Mutating a minibinder against a Nocardioides redoxin family protein

The starting design was a 66-residue minibinder that laid two helices against the surface loops of its target, a redoxin family protein from Nocardioides. All structures and effects described here came from computed predictions of the complex, not from measurements.

Target sequence: MSKRRTLPALIGTAVLLAATACSGSGASEAPEDEAPTGLGWVTLDDPKAVELPAGDPIGSRGGVDAAIDTGKPVLLNFWASWCVPCRAEMPLLADVAERDDVEVVGVSLDQFEDKAVEFLDETEADYPSWRDPDMELMASYAPAVSPNRLPATVLIVDGEVVAAHPGEFTSAEDLSAERLRELAG

Starting binder: MLDLSKYSEKEKIQIKNLLDQFEEAKKLPKKERKKKAKNLVKAFKIMPPSIVEELAAEKAEELKKN

Backbone model:
């Protein structure tokens, strides 16, 4: 009687592990329900026409009636003072706002204007923000912006959303002039 | 009672920040509380629509009562 020796070596699970090890699976594609960090930009096949916020902005201690320069791409960020990851990404957005290649604007979902003002002071966001307390502006950006996710950022070119970034930015490279130029087409 | 132990520390902070805004709404005239409560409940929908949404609804009912 001879034993079956070949099976154990073939079960050498190494084959299974190797196949599984080509796995970028958990990392590359993250489901959109939960944004762990940096889901990356999602490009829209059909750009969506949207309206920009209007009226008096709330943001800057400079108190400037900032007209949004639509001659540039507009990076529009939805946030709220109660949103922890919104606070975490604000330094990156503030750095981008100092550049001339893009117009950065914010839209706060805060119910209390003083909470929105306090957030902007604490994060030193020097770009203007508008309030959307009833969430109607954010809803008008659907489906490019999910109403169930903050922070949410869109890139708007010539009045149309061309790309959306659900969740927190964790790397300045995702906001580089080169990256935004590529997204803008 | 709502079991928060299954949420991350960042999620717990966010829930507490939202609950604090319900407390701020209590300071308003009753007329304004209804709209604020409705909008604050919408803010909880930005979190998974589980137990957190249920807590927000309970707090909104408290604001209507007072």
């Amino acid at each position: 009687m001879s034993k079956r020796r070949t099976l154990p070596a073939l079960i050498g699970t190494a084959v299974l592990l190797a196949a599984t090890a080509c796995s970028g699976s958990g990392a590359s594609e993250a489901p959109e329900d939960e944004a762990p960090t940096g889901l990356g930009w999602v490009t829209l096949d059909d750009p969506k026409a949207v309206e920009l916020p209007a009226g008096d902005p709330i943001g800057s201690r400079g108190g400037v009636d900032a007209a949004i320069d639509t001659g540039k791409p507009v990076l529009l960020n939805f946030w709220a003072s109660w949103c922890v990851p919104c606070r975490a990404e604000m330094p990156l957005l503030a750095d981008v706002a100092e550049r001339d290649d893009v117009e950065v604007v914010g839209v706060s979902l805060d119910q209390f204007e003083d909470k929105a003002v306090e957030f902007l002071d604490e994060t030193e966001a020097d770009y203007p923000s508008w309030r959307d307390p009833d969430m109607e502006l954010m809803a008008s950006y659907a489906p490019a912006v999910s109403p169930n996710r903050l922070p949410a950022t869109v890139l708007i070119v010539d009045g149309e959303v061309v790309a959306a970034h659900p969740g927190e930015f964790t790397s300045a490279e995702d906001l580089s002039a080169e990256r935004l130029r590529e997204l803008a087409g | 009672m709502l079991d928060l132990s299954k949420y991350s520390e960042k999620e717990k902070i966010q829930i507490k920040n939202l609950l604090d805004q319900f407390e701020e709404a209590k300071k308003l005239p009753k007329k304004e509380r209804k709209k604020k409560a409705k909008n604050l409940v919408k803010a909880f929908k930005i979190m998974p629509p589980s137990i957190v949404e249920e807590l927000a609804a309970e707090k909104a009912e408290e604001l209507k009562k007072n």

The binder's first helix ran past the target's Val84, Trp82 and Phe112. Its second helix faced the target's Gln111, Pro133 to Met135, and Asn148 to Leu150, and also touched Trp82. Each mutant was compared with the parent sequence, meaning the best design up to that point.

The first mutant was p.Asn39Gln/p.Lys42Ile/p.Pro48Lys. Binder Asn39 had hydrogen bonded to the target's Gln111, Asp134 and Pro133 backbone, Lys42 had bonded to the Asp134 backbone and touched Met135, and Pro48 had no consistent contact. This binder was predicted to stick worse than the parent sequence and was dropped. It could not be placed reliably, so disruption of those hydrogen bonds was only a possible explanation.

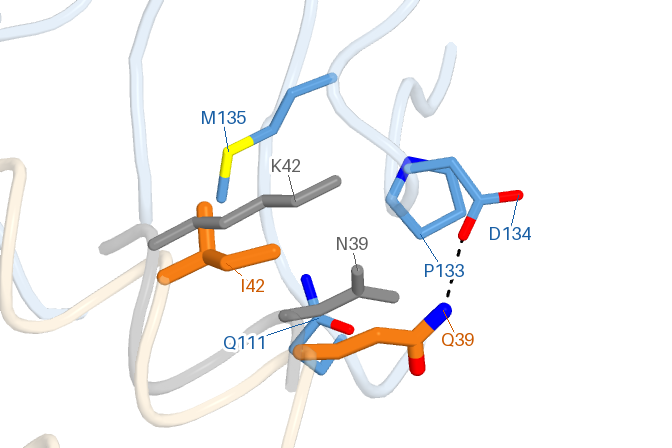
p.Asn39Gln and p.Lys42Ile near target Gln111, Pro133, Asp134 and Met135, with old side chains gray, new ones orange and target residues blue. The close-ups each come from a single predicted structure, whose polar contacts are dashed; the text follows the consensus of the predictions, so the two can differ.

Next came p.Lys10Arg, at a first-helix lysine that lay against the target's Val84. For predicted binding, the mutation was beneficial, and it was carried forward. Arginine kept the Val84 contact and added a salt bridge to target Glu168. Its longer reach and broad guanidinium group probably let it do both jobs.

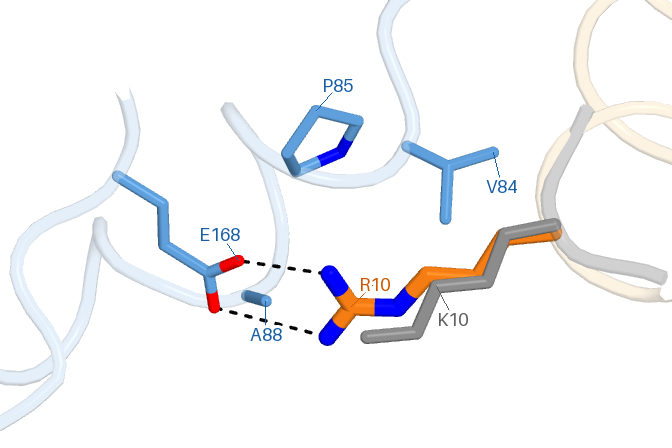
p.Lys10Arg with target Val84, Pro85, Ala88 and Glu168.

The mutation p.Asn39Ser shortened the second-helix residue that linked the target's Gln111, Pro133 and Asp134. The computed binding call was weaker than for the parent sequence, so asparagine stayed. Serine still bonded to Gln111 but lost the other partners, suggesting that it was too small to span this polar patch.

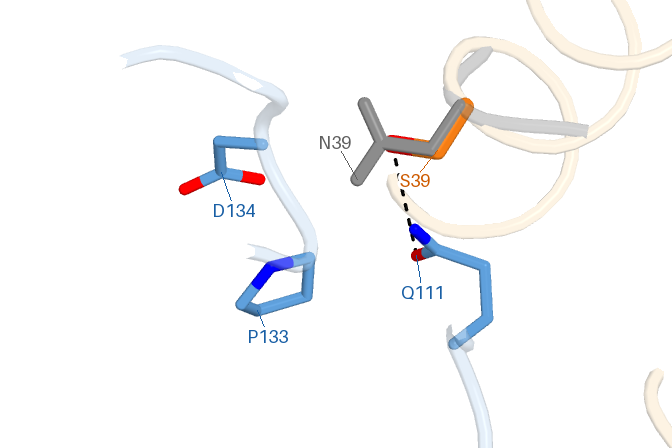
p.Asn39Ser with target Gln111, Pro133 and Asp134.

In p.Gln14Leu/p.Glu24His/p.Lys36Arg, the original Gln14 had touched the target's Trp82 and bonded to its Val84 backbone, while Glu24 lay against Phe112 and Lys115. Binder Lys36 had bonded to the target's Gln111 backbone and touched Phe112, close to the like-charged Arg131. The variant lost a great deal of predicted affinity and was discarded. No dependable binding arrangement emerged. Leucine cannot make glutamine's side-chain hydrogen bond, but any of the mutations could have contributed.

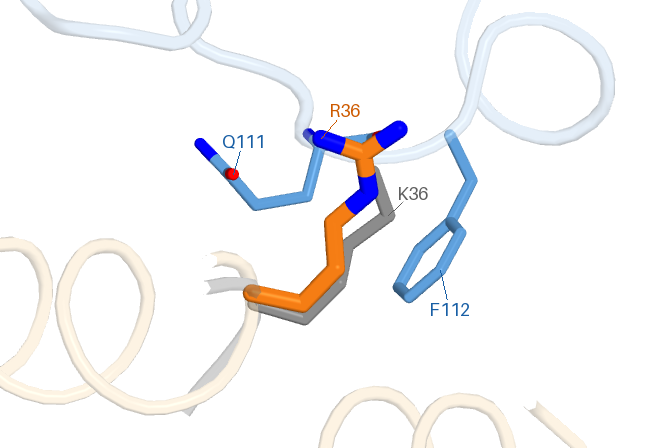
p.Lys36Arg with target Gln111 and Phe112.

The mutation p.Leu18Ala trimmed a first-helix leucine that rested on the target's Trp82. Predicted binding improved greatly, and this became the parent sequence. Alanine itself made no lasting contact. However, binder Phe44 now reached Trp82, Met47 reached target Pro85, and Gln14 traded its contact with Trp82 for a hydrogen bond to that residue's backbone, while Gln21 lost its bond to target Ser81. The leucine may have been crowding the tryptophan and keeping the surrounding residues from settling.

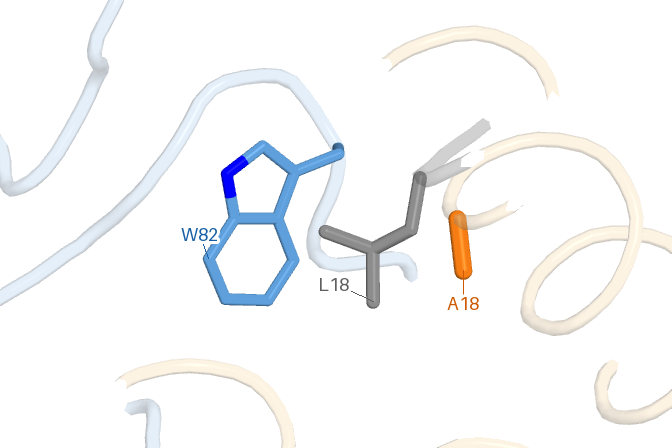
p.Leu18Ala with target Trp82.

The mutant p.Glu24Gln/p.Lys42Phe/p.Ala43Gln touched both helices. Binder Glu24 by now had a salt bridge to target Lys115, Lys42 met the Asp134 backbone and Met135, and Ala43 sat against Trp82. Relative to the parent sequence, the combination seemed to strongly disfavor complex formation in the model, and it was rejected. Gln24 bonded to target Asp114, Phe42 kept only Met135, and Gln43 extended to Leu109, Gln111 and Met135. Meanwhile, binder Arg10 lost its salt bridge and Gln14 its backbone bonds, so the added bulk may have unseated the first helix.

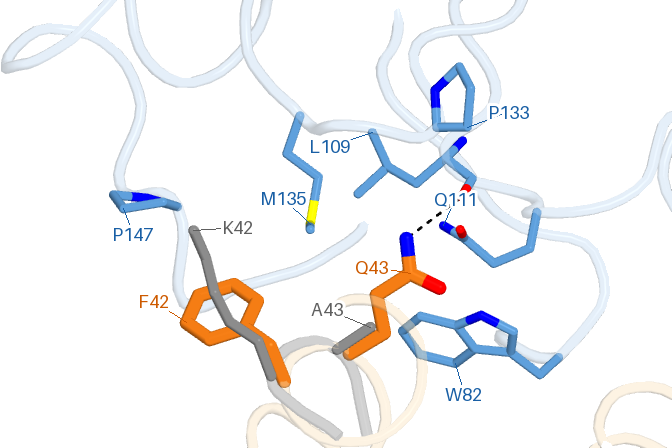
p.Ala43Gln and p.Lys42Phe with target Trp82, Leu109, Gln111, Pro133, Met135 and Pro147, the old binder overlaid on the new pose.

Taken alone, p.Lys42Phe put an aromatic ring where lysine had met the target's Met135 and Asp134 backbone. This binder was expected to stick worse than the parent sequence and was not kept. The ring touched target Trp82, Met135, Pro147 and Asn148, but the binder shifted and its Asn39 lost the bonds to Gln111 and Asp134. The new hydrophobic contact apparently did not pay for that displacement.

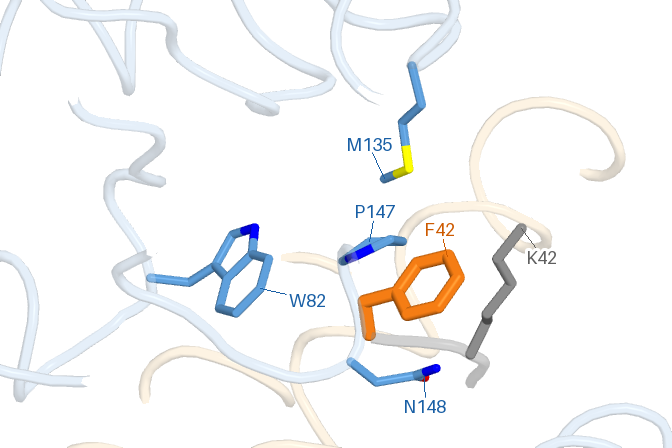
p.Lys42Phe with target Trp82, Met135, Pro147 and Asn148, the old binder overlaid on the new pose.

The single mutation p.Glu24Gln removed the charge from a residue that touched the target's Phe112 and paired with its Lys115. As far as modelled binding went, it was about neutral, and the parent sequence stood. Glutamine still lay against both residues without the salt bridge, which therefore seemed to be worth little.

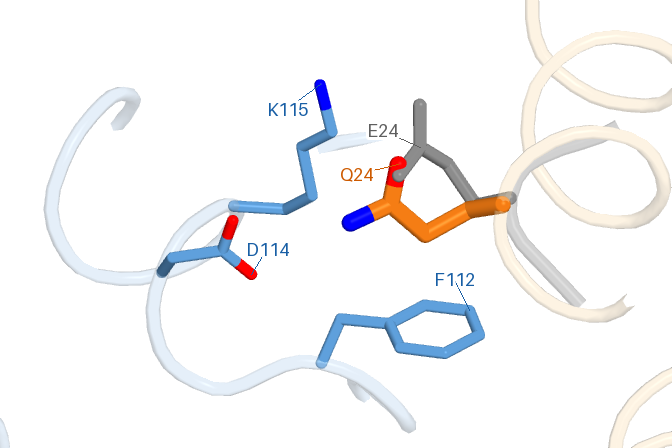
p.Glu24Gln with target Phe112, Asp114 and Lys115.

Then p.Ala43Gln by itself enlarged the small side chain beside the target's Trp82. The prediction came out weaker than for the parent sequence, so alanine was retained. Glutamine added contacts with target Leu109 and Met135 and a bond to the Leu109 backbone, while binder Lys42 lost its bond to the Asp134 backbone. The contacts gave no clear explanation, though fitting a larger polar group among hydrophobic residues may have been costly.

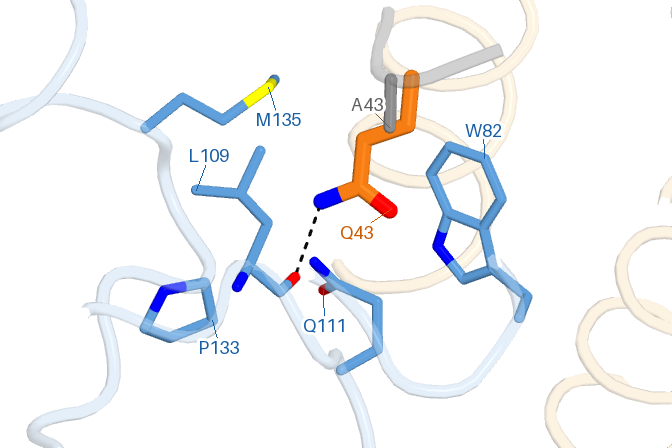
p.Ala43Gln with target Trp82, Leu109, Gln111, Pro133 and Met135.

Another mutant was p.Asn17Met/p.Ala25Asp/p.Asn39His. Binder Asn17 had leaned on the target's Trp82 and bonded to its backbone, Ala25 had only grazed Phe112, and Asn39 had bridged Gln111, Pro133 and Asp134. Computed affinity fell sharply, and the variant was set aside. There was no trustworthy pose to inspect. Replacing both hydrogen-bonding asparagines was a plausible cause, although the new aspartate could not be excluded.

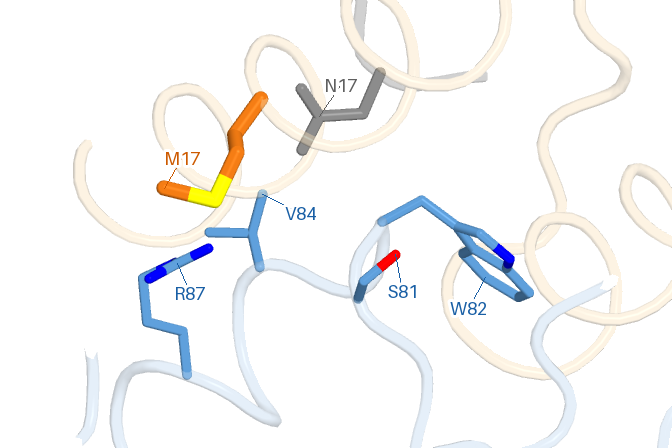
p.Asn17Met with target Ser81, Trp82, Val84 and Arg87, the variant overlaid on the earlier design's pose.

In p.Glu24Gln/p.Ile46Val/p.Met47Gln, the Glu24 mutation returned with two new ones. Binder Glu24 had met target Phe112 and Lys115, Ile46 at the end of the second helix had touched Asn148 and Arg149, and Met47 in the following loop had touched Trp82, Cys83, Pro85 and Leu150. Modelled binding improved, and all three were carried forward. Val46 kept its neighbors and gained a bond from its backbone to target Arg149. Gln47 stayed on Trp82 and bonded to the backbones of Asn148 and Leu150, while binder Lys42 lost its Asp134 bond. Since p.Glu24Gln had been neutral alone, the gain probably came from pairing with this target loop, but positions 46 and 47 could not be credited separately.

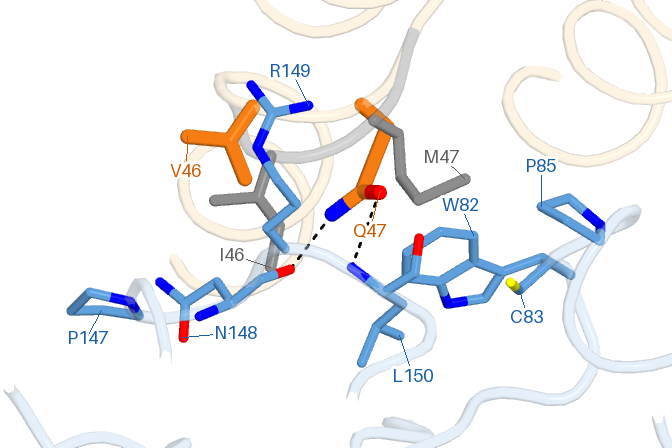
p.Ile46Val and p.Met47Gln with target Trp82, Cys83, Pro85 and Pro147 to Leu150.

The mutant p.Gln14Glu/p.Gln21Phe/p.Ala43Asp altered residues around the target's Trp82. Binder Gln14 had bonded to the Trp82 and Val84 backbones, Gln21 had touched Trp82 and Phe112, and Ala43 had touched Trp82 and Met135. The set was predicted to strongly disfavor complex formation and was not adopted. The binder found no convincing position. Burying carboxylates is expensive, and glutamate cannot donate a hydrogen bond as glutamine does, but the bulky phenylalanine might also have interfered.

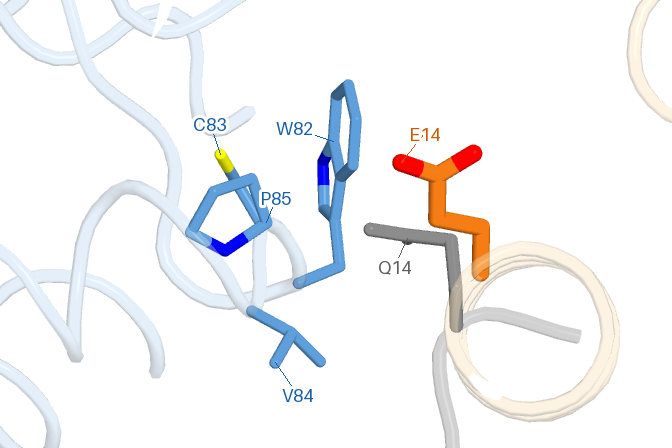
p.Gln14Glu with target Trp82, Cys83, Val84 and Pro85.

With p.Asn39Lys/p.Leu40Arg/p.Gln47Met, two positive charges entered the second helix and position 47 reverted. Binder Asn39 and Leu40 had both touched target Gln111, with Asn39 also bonding to Pro133 and Asp134, and Gln47 had held the Asn148 and Leu150 backbones. This binder was predicted to stick far worse than the parent sequence and was dropped. Its placement was too uncertain to assign a cause, though long cationic side chains may fit poorly around Gln111.

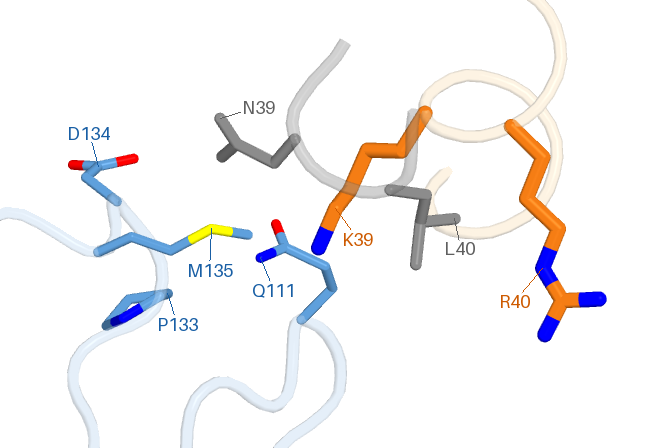
p.Leu40Arg and p.Asn39Lys with target Gln111, Pro133, Asp134 and Met135, the variant overlaid on the earlier design's pose.

The mutation p.Lys35Arg replaced a second-helix lysine that formed a salt bridge with the target's Asp134. For predicted binding it was roughly neutral, and lysine was kept. Arginine made no persistent target contact, which suggested that this ion pair also contributed little.

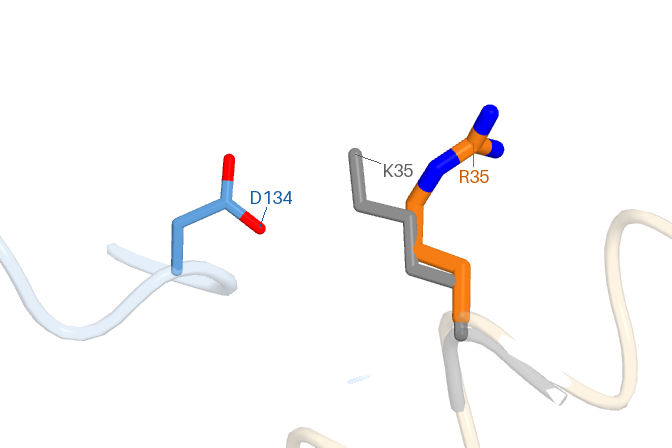
p.Lys35Arg with target Asp134.

The reversion p.Arg10Lys changed the residue that touched the target's Val84 and paired with its Glu168. The computed call was much weaker binding than for the parent sequence, so arginine stayed. Lysine kept Val84 but lost the salt bridge. Binder Ile13 also left Val84, and Gln14 and Asn17 lost their bonds to the target's Val84 and Trp82 backbones, respectively. New contacts with target Ser81 and Lys115 did not compensate. Arginine thus appeared to hold this end of the helix in register.

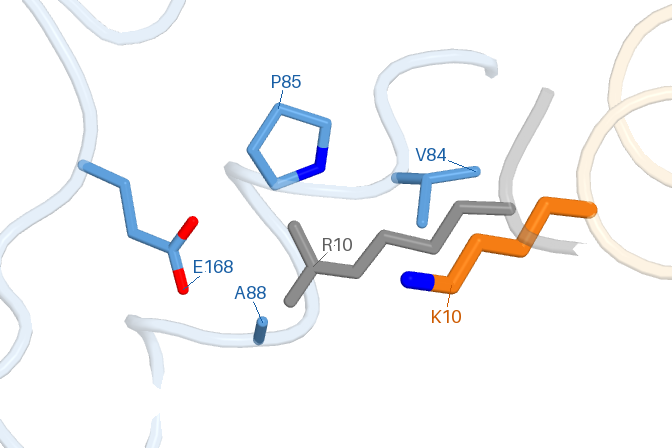
p.Arg10Lys with target Val84, Pro85, Ala88 and Glu168.

The best design overall was p.Lys10Arg/p.Leu18Ala/p.Glu24Gln/p.Ile46Val/p.Met47Gln. It was predicted to bind far better than the starting design, with a confidently modelled interface.

Final binder: MLDLSKYSEREKIQIKNALDQFEQAKKLPKKERKKKAKNLVKAFKVQPPSIVEELAAEKAEELKKN

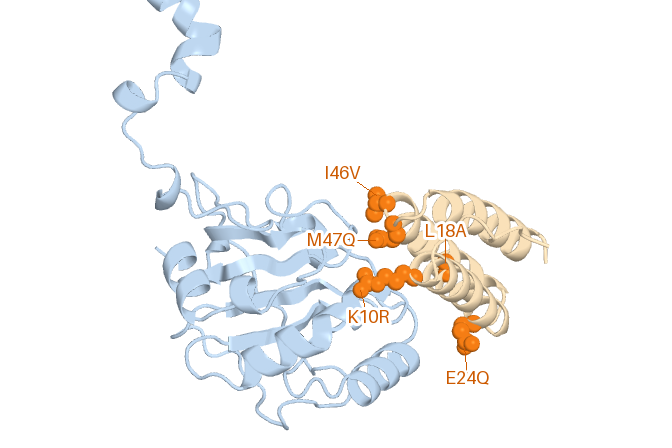
The final complex, with the target pale blue, the binder pale orange and side chains that differ from the start as orange spheres.

For this target, the predictions favored a binder that surrounded Trp82 without crowding it, with alanine at binder positions 18 and 43 and Phe44 against the tryptophan. They favored arginine at 10 to reach target Glu168, and asparagine at 39 to bridge Gln111, Pro133 and Asp134. Binder Val46 and Gln47, tested together, suited the target's Asn148 to Leu150 loop. The amides of binder Gln14 and Asn17 bonded to the backbone around Trp82 and looked worth keeping, although they were only changed in combinations. The salt bridges from binder positions 24 and 35 appeared dispensable.

The predictions argued against leucine at 18, lysine at 10, serine at 39, phenylalanine at 42 and glutamine at 43, and less certainly against new charges beside the target's Trp82 or Gln111. A larger side chain that touched more of the target was not necessarily an improvement, especially if it displaced hydrogen bonds elsewhere.